The target is a sensory transduction regulatory protein from Alphaproteobacteria; the sequence below may be only one domain of it. The binder is a minibinder of 69 residues built from three helices.

Target sequence: MATDVLIIEDEPLIAMDIEEMVESLGHRVVGTARTHAEAVTMFGKTRPKMVLADIQLADGSSGIEAVNEILSSTSVPVIFITAFPERLLTGERPEPAFLVTKPFNPDMVKALISQALFFDRQAKAAA
Starting binder sequence: SKLEIRKALRSELKAFIIAMRSLKASGKVTEEDREEIKKMHDELAIALKKHGENEDLEVLKREYKKFLN

Computed backbone of the complex, before any changes:
């Protein structure tokens, strides 16, 4: 079953790698946002069921803040993929969220995507 | 196949972005280099547009603009 995924990442080489990983699992990338504002706009337009986000974005905007705004009105699983995990370790992390550090192992990211979707289905089935 | 063409074009785009960034970082970009980069950009843009790869075309345009600046 294909899941619609939004990517929040300003580095195009990394965004393309993430897109390829998502698509190799049979899921669909519905957008790739480079800034906080783009992320919120694209989320509203595409209604993805999962978000993969970098913490630090173009123009200095924050992927954490973008995700926090998105999660203020909806609940979807989030995976953060970042070179700078310290901000998430200081308690700025929204829930539910998973963390992967750059450089990342594609197989590990694929496994985490599958786990995050499985746990989300379990949580929604129990409700 | 359409999927194979998309993968090949994306592979070319990734390599081209890396090449532009490496050349710019060298600080030694000649006029001949600029002409070759422009030729490669134009050829890849035509191919991306022909195959409907509009998002990758926008990435190419943005990265080429960064190279020129």
């Amino acid at each position: 079953m294909a899941t619609d995924v939004l990517i929040i990442e300003d580095e195009p080489l990394i965004a393309m790698d993430i897109e390829e990983m998502v698509e190799s699992l049979g899921h669909r990338v519905v957008g790739t946002a480079r800034t906080h504002a783009e992320a919120v706009t694209m989320f509203g337009k595409t209604r993805p069921k999962m978000v993969l986000a970098d913490i630090q974005l173009a123009d200095g905007s924050s992927g954490i803040e973008a995700v926090n705004e998105i999660l203020s009105s909806t609940s979807v699983p989030v995976i953060f993929i970042t070179a700078f995990p310290e901000r998430l370790l200081t308690g700025e992390r929204p829930e539910p969220a998973f963390l992967v550090t750059k450089p990342f192992n594609p197989d590990m990211v694929k496994a985490l995507i599958s786990q995050a979707l499985f746990f989300d289905r379990q949580a929604k089935a129990a409700a | 196949s359409k999927l194979e063409i998309r993968k090949a074009l994306r592979s070319e785009l990734k390599a081209f972005i890396i090449a532009m960034r490496s050349l710019k970082a060298s600080g030694k970009v000649t006029e001949e280099d600029r002409e070759e980069i422009k030729k490669m950009h134009d050829e890849l843009a035509i191919a991306l547009k022909k195959h409907g790869e509009n998002e990758d075309l926008e990435v190419l345009k943005r990265e080429y603009k960064k190279f020129l600046n």

The site discussed here lies mostly on helical residues of the target: Pro12, Leu13, Met16, Asp17, Glu19, Glu20, Glu23, Ser24 and Met42. Loop residues Glu11, Gly31, Thr32 and Arg34 complete it. Two features stand out. There is a small greasy area around Pro12, Leu13 and Met16, and there are many acidic side chains, with Arg34 as a basic exception.

Every structure and every binding effect described below was calculated, and none was measured at the bench. The starting binder was the first template, the design against which new ones were compared. Its placement on the target could not be predicted reliably, so its contacts were unknown.

## Design 1: positions 8 and 17

Two mutations were made in the binder's first helix: alanine 8 to glutamic acid and isoleucine 17 to leucine. The first put a larger, acidic side chain in place of a small one; the second only changed the shape of a greasy one. What the old residues touched was unknown.

This design ranked worse than the template, which was kept. Its own placement was also unreliable, so no contact explained the result. An extra negative charge may have suited an acidic target poorly.

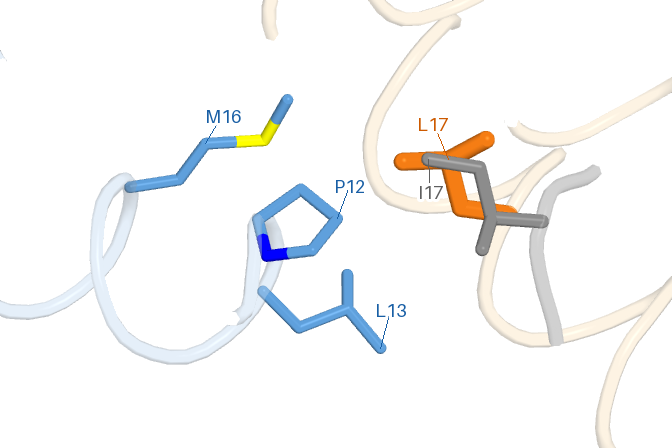
Isoleucine 17 to leucine, with the old side chain in gray, the new one in orange and target residues Pro12, Leu13 and Met16 in blue. Only one of the repeated predictions is pictured each time, with dashes for its possible hydrogen bonds; a bond that most other predictions lack is treated as absent in the text.

## Design 2: positions 6 and 59

Starting again from the original binder, arginine 6 became histidine in helix 1 and valine 59 became threonine in helix 3. The contacts of both old residues were still undetermined. The first mutation weakened a positive charge, and the second made a greasy side chain more polar.

Predicted binding was reduced, and the template did not change. With no dependable placement for the new design either, the loss could not be traced to one mutation or the other.

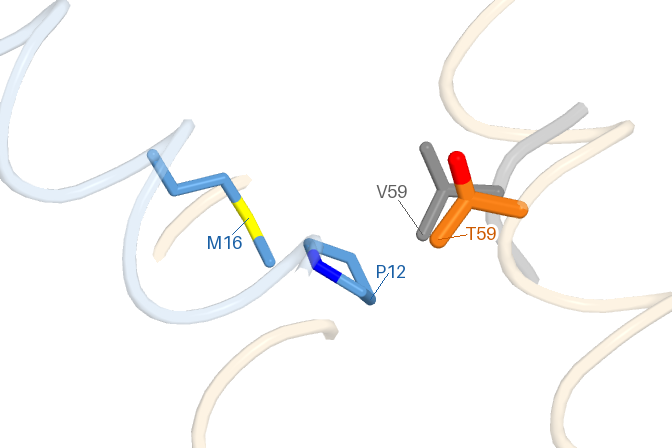
Valine 59 to threonine, shown with target residues Pro12 and Met16.

## Design 3: positions 3, 35, 37 and 59

Four mutations were combined on the same template: leucine 3 to arginine in helix 1, glutamic acid 35 to lysine and isoleucine 37 to valine in helix 2, and valine 59 to isoleucine in helix 3. Two of them made the binder more positive. No contacts were known for the old residues.

The calculation disfavored this design, so the starting binder remained the template. The new placement was uncertain too. More positive charge was evidently not enough by itself to raise the ranking, and the contacts gave no further clue.

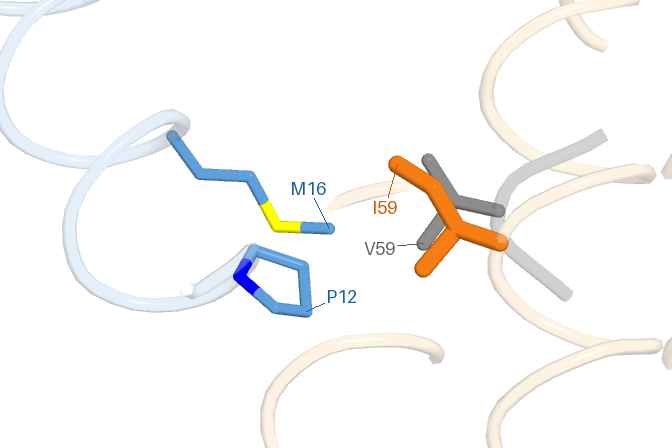
Valine 59 to isoleucine, shown with target residues Pro12 and Met16.

## Design 4: positions 13, 14, 17 and 63

Three mutations fell in helix 1: leucine 13 to phenylalanine, lysine 14 to leucine and isoleucine 17 to arginine. The fourth, glutamic acid 63 to serine, was in helix 3. Positions 14 and 17 in effect traded character, one losing its charge and the other gaining one. The old contacts were again unknown.

This design scored below the template, which was carried forward unaltered. Without a reliable placement before or after, no cause could be assigned to any of the four.

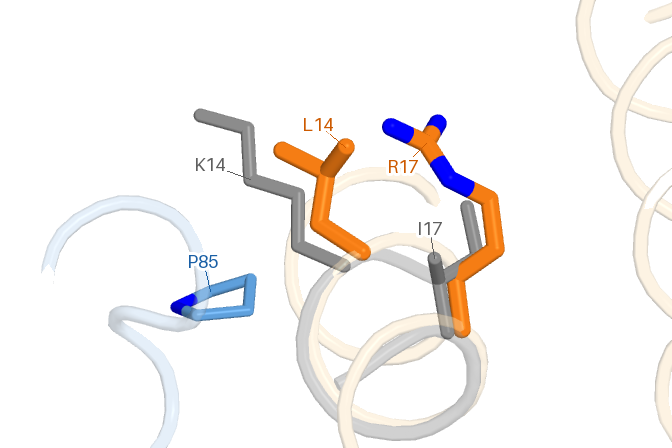
Lysine 14 to leucine and isoleucine 17 to arginine, with the old binder laid onto the new pose and target residue Pro85 drawn.

## Design 5: positions 6, 10, 14 and 21

All four mutations here replaced basic residues of helix 1: arginine 6 to tyrosine, arginine 10 to methionine, lysine 14 to tyrosine and arginine 21 to histidine. The template's contacts at these positions could not yet be described.

The combination was predicted to be damaging, and the template stayed in place. Its position on the target was no more certain than before. Stripping positive charge from a helix meant for an acidic surface is a plausible reason, though no predicted contact confirmed it.

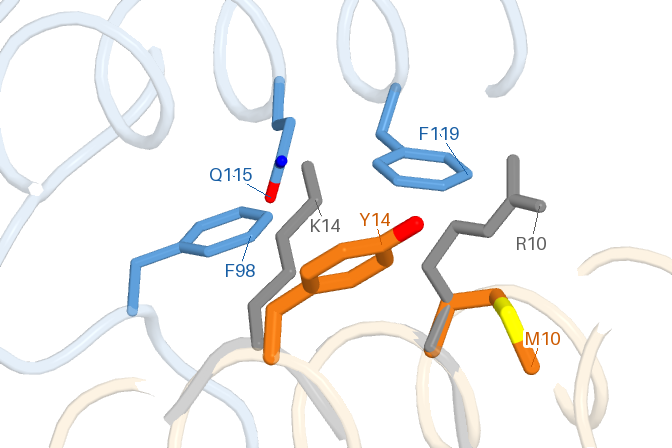
Arginine 10 to methionine and lysine 14 to tyrosine, with the old binder laid onto the new pose and target residues Phe98, Gln115 and Phe119 drawn.

## Design 6: positions 56 and 59

Two mutations were made in helix 3 of the starting binder: aspartic acid 56 to lysine, which reversed a charge, and valine 59 to isoleucine, which enlarged a greasy side chain. Neither old residue had a known partner.

This design ranked far better and became the new template. A confident placement now appeared. Lys56 lay against the target's Met16 and formed a salt bridge with its Glu19, while Ile59 rested on its Pro12. Opposite charges at 56 and a greasy fit at 59 probably both suited the site, but the two changes arrived together and their shares could not be separated.

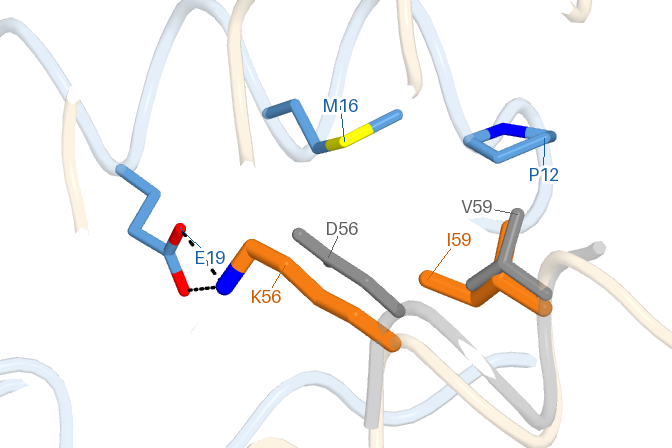
Aspartic acid 56 to lysine and valine 59 to isoleucine, shown with target residues Pro12, Met16 and Glu19.

## Design 7: positions 17, 19, 21 and 56

On the new template, isoleucine 17 became leucine, alanine 19 became leucine, arginine 21 became tyrosine and lysine 56 became tyrosine. Ile17 had touched the target's Leu13, Arg21 had paired with its Glu11, and Lys56 had contacted Met16 and Glu19. Ala19 had no lasting contact.

Predicted binding was greatly reduced, so the template was retained. Leu17 reached both Pro12 and Leu13, and Tyr56 kept Met16 and hydrogen-bonded to Glu19. Tyr21, however, lay against Leu13 in place of the salt bridge to Glu11, and binder Glu55 lost its hydrogen bond to the backbone of the target's Thr32. The missing charge pair at 21 may have contributed.

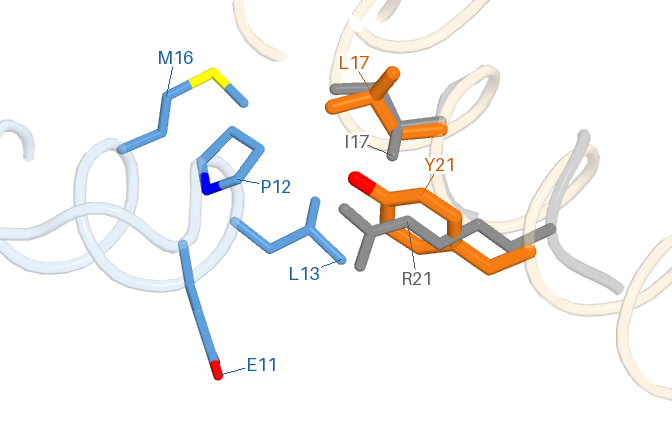
Isoleucine 17 to leucine and arginine 21 to tyrosine, shown with target residues Glu11, Pro12, Leu13 and Met16.

## Design 8: positions 6, 10, 18 and 62

The mutations were arginine 6 to histidine, arginine 10 to tyrosine, isoleucine 18 to valine and arginine 62 to lysine. In the template, Arg6 and Arg10 both formed salt bridges with the target's Glu19 and Glu23, and Arg10 also lay against Met16 and Glu20. Ile18 touched Leu13. Arg62 sat against the target's Arg34, despite their like charges.

The calculation strongly disfavored this design, and the template was unchanged. The predicted placement became unreliable, so no new contacts could be read. Losing two arginines that faced acidic residues is a likely factor, though four mutations were mixed here.

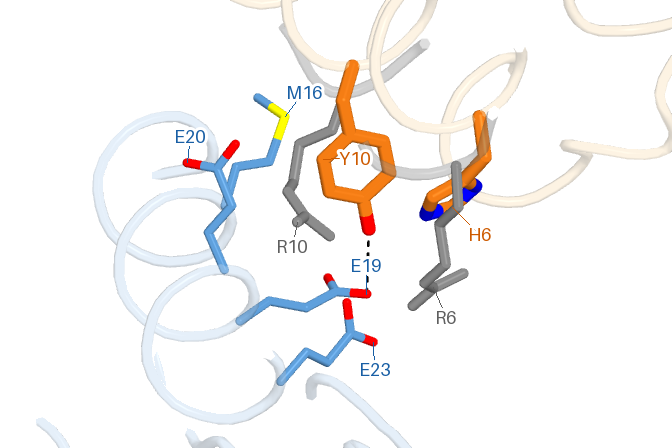
Arginine 6 to histidine and arginine 10 to tyrosine, shown with target residues Met16, Glu19, Glu20 and Glu23.

## Design 9: positions 7, 31, 32 and 40

Lysine 7 became arginine in helix 1. In helix 2, glutamic acids 31 and 32 became lysines and methionine 40 became arginine. Lys7 had only grazed the target's Glu20, and the three helix 2 residues had no stable contact with the target.

This design scored above the template and replaced it. Arg7 now lightly met Ser24, and the new helix 2 side chains still made no lasting contact. The contacts therefore did not explain the gain, and no single mutation could be credited.

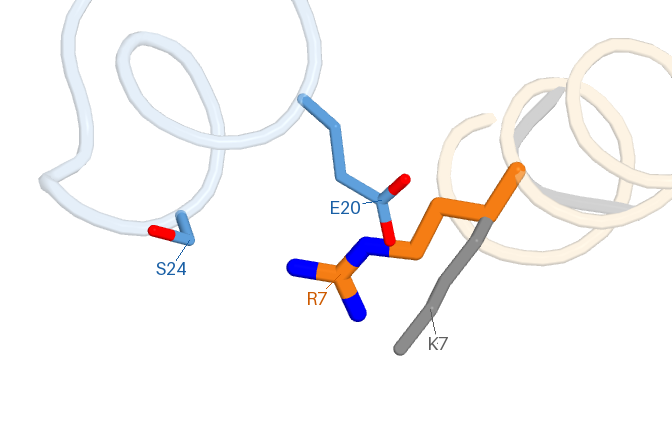
Lysine 7 to arginine, shown with target residues Glu20 and Ser24.

## Design 10: positions 3 and 7

On the updated template, leucine 3 and arginine 7 both became glutamine. Leu3 had made a marginal contact with the target's Glu23, and Arg7 an equally slight one with Ser24.

Predicted binding was essentially unchanged, and the template was kept. Gln3 had no stable partner, whereas Gln7 lay against Glu20 and hydrogen-bonded to it. That polar contact may have offset the loss of arginine's charge at a position that had contributed little.

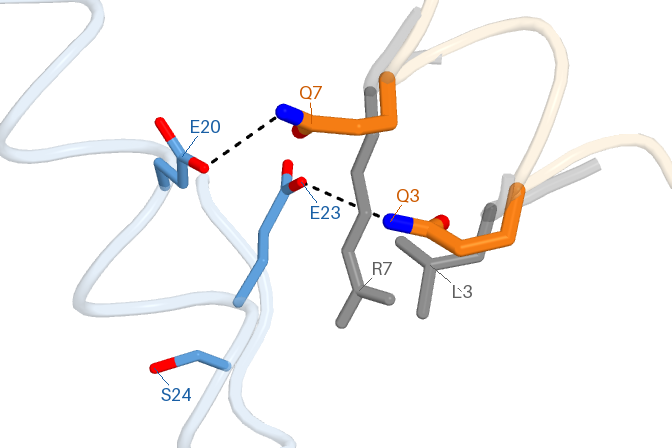
Leucine 3 to glutamine and arginine 7 to glutamine, shown with target residues Glu20, Glu23 and Ser24.

## Design 11: positions 10, 14, 21 and 62

Four basic residues were replaced: arginine 10 to tyrosine, lysine 14 to tryptophan, arginine 21 to tyrosine and arginine 62 to alanine. Arg10 had formed salt bridges with the target's Glu19, Glu20 and Glu23 while lying against Met16. Lys14 had paired with Asp17 and Glu20 and covered Leu13 and Met16. Arg21 had paired with Glu11, and Arg62 had rested on Arg34.

This design ranked far worse, leaving the template as before. Its placement was no longer dependable. Aromatic rings cannot replace the positive charges that had faced this acidic surface, which probably mattered, but the four effects were not separated.

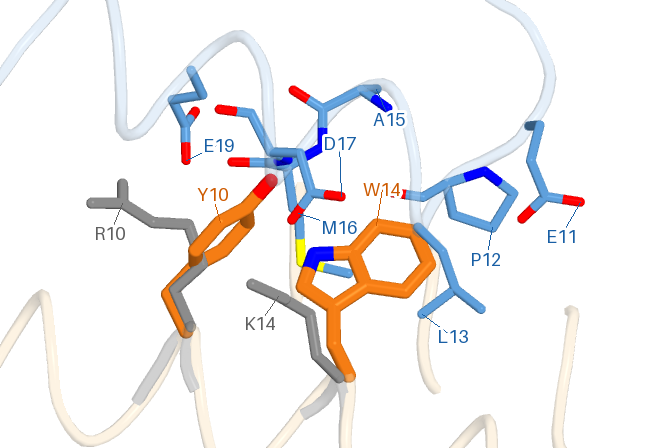
Arginine 10 to tyrosine and lysine 14 to tryptophan, with the variant laid onto the earlier design's pose and target residues Glu11, Pro12, Leu13, Ala15, Met16, Asp17 and Glu19 drawn.

## Design 12: positions 12 and 56

Glutamic acid 12 became methionine and lysine 56 became leucine. Glu12 had no lasting contact with the target. Lys56 had lain against Met16 and formed a salt bridge with Glu19.

The pair was predicted to be highly damaging, and the template stood. Leu56 still covered Met16 but had no charge to offer Glu19, a probable part of the loss. Elsewhere, binder Glu55 came close to the like-charged Glu19 and lost its hydrogen bond to the backbone of Thr32, and Arg6 no longer rested on Glu23. A contribution from Met12 could not be excluded.

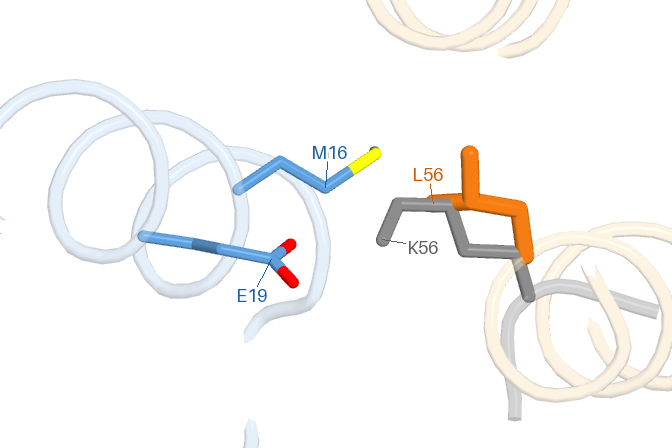
Lysine 56 to leucine, shown with target residues Met16 and Glu19.

## Design 13: positions 56 and 59

Lysine 56 became tyrosine and isoleucine 59 became valine. Lys56 had its salt bridge with the target's Glu19 and its contact with Met16; Ile59 had rested on Pro12.

The pair was predicted to be tolerated, with a ranking about level with the template, which was not replaced. Tyr56 touched Met16 and Glu19 and hydrogen-bonded to Glu19, and Val59 still met Pro12. Tyrosine's polar group may have made up for the lost charge. The same change at 56 had appeared in design 7, so that design's large loss probably came mainly from its other mutations.

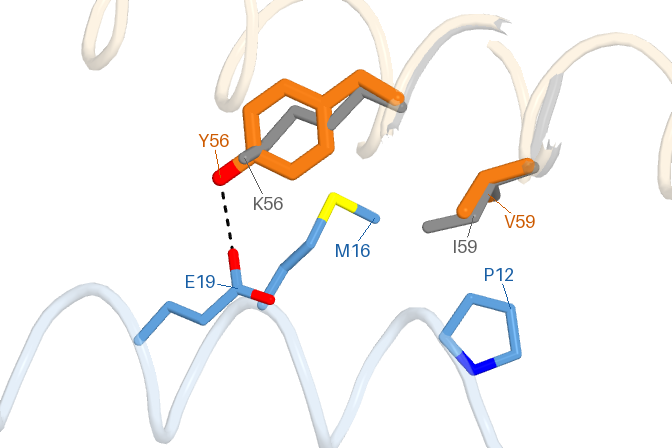
Lysine 56 to tyrosine and isoleucine 59 to valine, shown with target residues Pro12, Met16 and Glu19.

## Design 14: positions 6 and 10

Arginine 6 became histidine and arginine 10 became tyrosine, this time without other changes. Arg6 had paired with the target's Glu19 and Glu23. Arg10 had paired with Glu19, Glu20 and Glu23 and had also covered Met16.

Predicted binding fell sharply, and the template was retained. His6 kept a hydrogen bond to Glu23 and Tyr10 gained one to Glu19, yet the salt bridges were gone, as was the contact with Met16. Hydrogen bonds alone apparently did not compensate for two arginine charges. The result belongs to the pair, not to either residue alone.

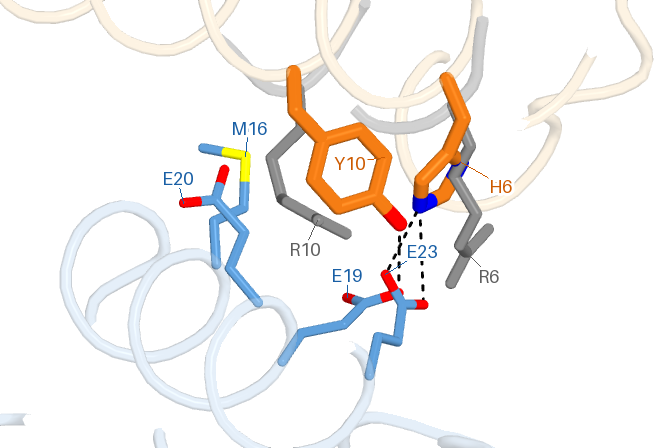
Arginine 6 to histidine and arginine 10 to tyrosine, shown with target residues Met16, Glu19, Glu20 and Glu23.

## Design 15: positions 3 and 31

Leucine 3 became arginine, and lysine 31 returned to the glutamic acid of the starting binder. Leu3 had only brushed the target's Glu23, and Lys31 had no stable contact.

The calculation rated this design about equal to the template, which was carried on. Neither new side chain found a lasting partner on the target. Both positions probably lie too far out of the contact area for their charge to matter much.

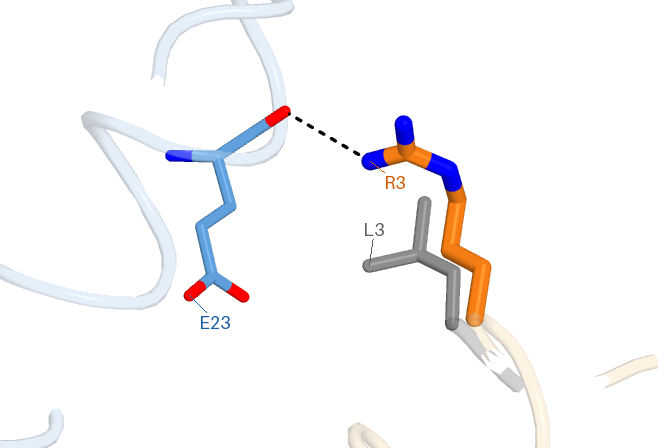
Leucine 3 to arginine, shown with target residue Glu23.

## Design 16: positions 3, 6, 10 and 63

Leucine 3 and arginine 6 became tyrosines, arginine 10 became leucine and glutamic acid 63 became aspartic acid. Leu3 had brushed Glu23. Arg6 and Arg10 had held their salt bridges with the target's glutamic acids, and Glu63 had lain against Pro12.

This design scored far below the template, which did not change. Tyr6 hydrogen-bonded to Glu19 and touched Glu23, while Leu10 kept Met16 and Glu20 but no charge pair. Tyr3 lightly met Glu23 and Ser24, and the shorter Asp63 had a weaker hold on Pro12. Loss of the two positive charges again seems the likeliest reason.

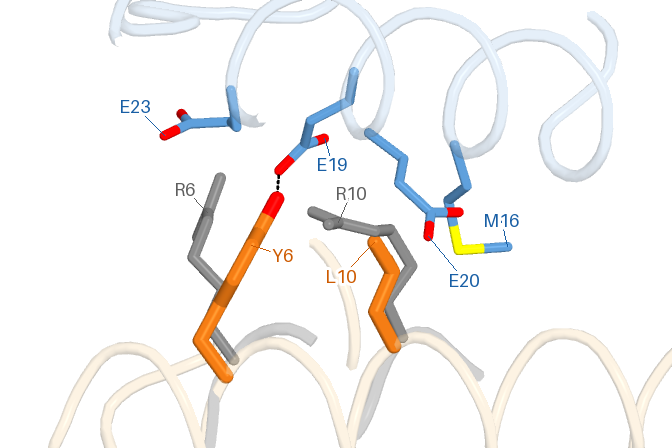
Arginine 6 to tyrosine and arginine 10 to leucine, shown with target residues Met16, Glu19, Glu20 and Glu23.

## Design 17: positions 10, 13, 17 and 55

Arginine 10 became leucine, leucine 13 methionine, isoleucine 17 valine and glutamic acid 55 aspartic acid. Arg10 had its three salt bridges, binder Leu13 touched Met16, and Ile17 touched the target's Leu13. Glu55 lay against Gly31, its side chain hydrogen-bonded to the backbone of Thr32.

The combination ranked far worse, and the template was kept. Leu10 and Met13 both met Met16, and Val17 still reached Leu13, but Asp55 made no stable contact. Arg21 gained contact with Leu13, while Arg6 and Arg62 lost theirs with Glu23 and Arg34. The missing charge at 10 and the shorter acid at 55 are both plausible causes.

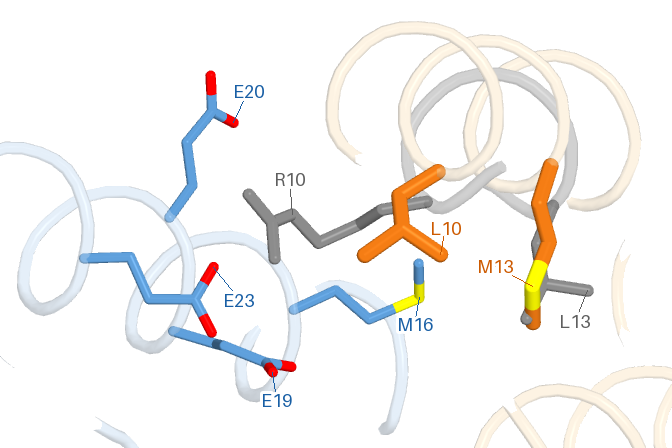
Arginine 10 to leucine and leucine 13 to methionine, shown with target residues Met16, Glu19, Glu20 and Glu23.

## The best design and what the target wants

Design 9 was the overall best, predicted to rank far above the starting binder. It carried lysine at 31, 32 and 56, arginine at 7 and 40, and isoleucine at 59.

Final binder sequence: SKLEIRRALRSELKAFIIAMRSLKASGKVTKKDREEIKKRHDELAIALKKHGENEKLEILKREYKKFLN

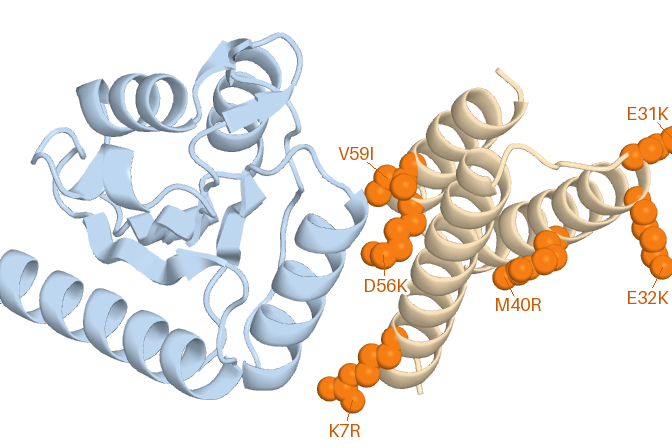
The whole final complex, with the target in pale blue, the binder in pale orange and the side chains that differ from the start as orange spheres.

The predictions favored a binder that set positive charge against the target's acidic helix and greasy side chains against Pro12, Leu13 and Met16. Arginines at 6 and 10 had the strongest support: replacing just these two together was predicted to be very damaging, and every other design that altered either one also ranked worse. Lys14 and Arg21 appeared to play similar roles opposite Asp17, Glu20 and Glu11, but they were changed only in larger groups, so their individual weight stayed uncertain.

Position 56 seemed to need a side chain that could cover Met16 and also engage Glu19. Lysine did so, and tyrosine was tolerated alongside valine 59; leucine, tested together with a change at 12, was not. At 59, isoleucine or valine could meet Pro12. Leu13, Ile17 and Ile18 supplied further greasy contacts, though no test isolated them. Glu55 held the Thr32 backbone, and shortening it coincided with a large predicted loss among other changes.

Positions 3, 7 and 31 looked permissive, since several changes there left the ranking about level. The main things to avoid, as far as these predictions go, were trading the arginines at 6 and 10 for neutral or weakly charged residues, and placing a purely greasy side chain at 56. A hydrogen bond or a greasy contact that survived such a change was no guarantee that predicted binding would survive with it.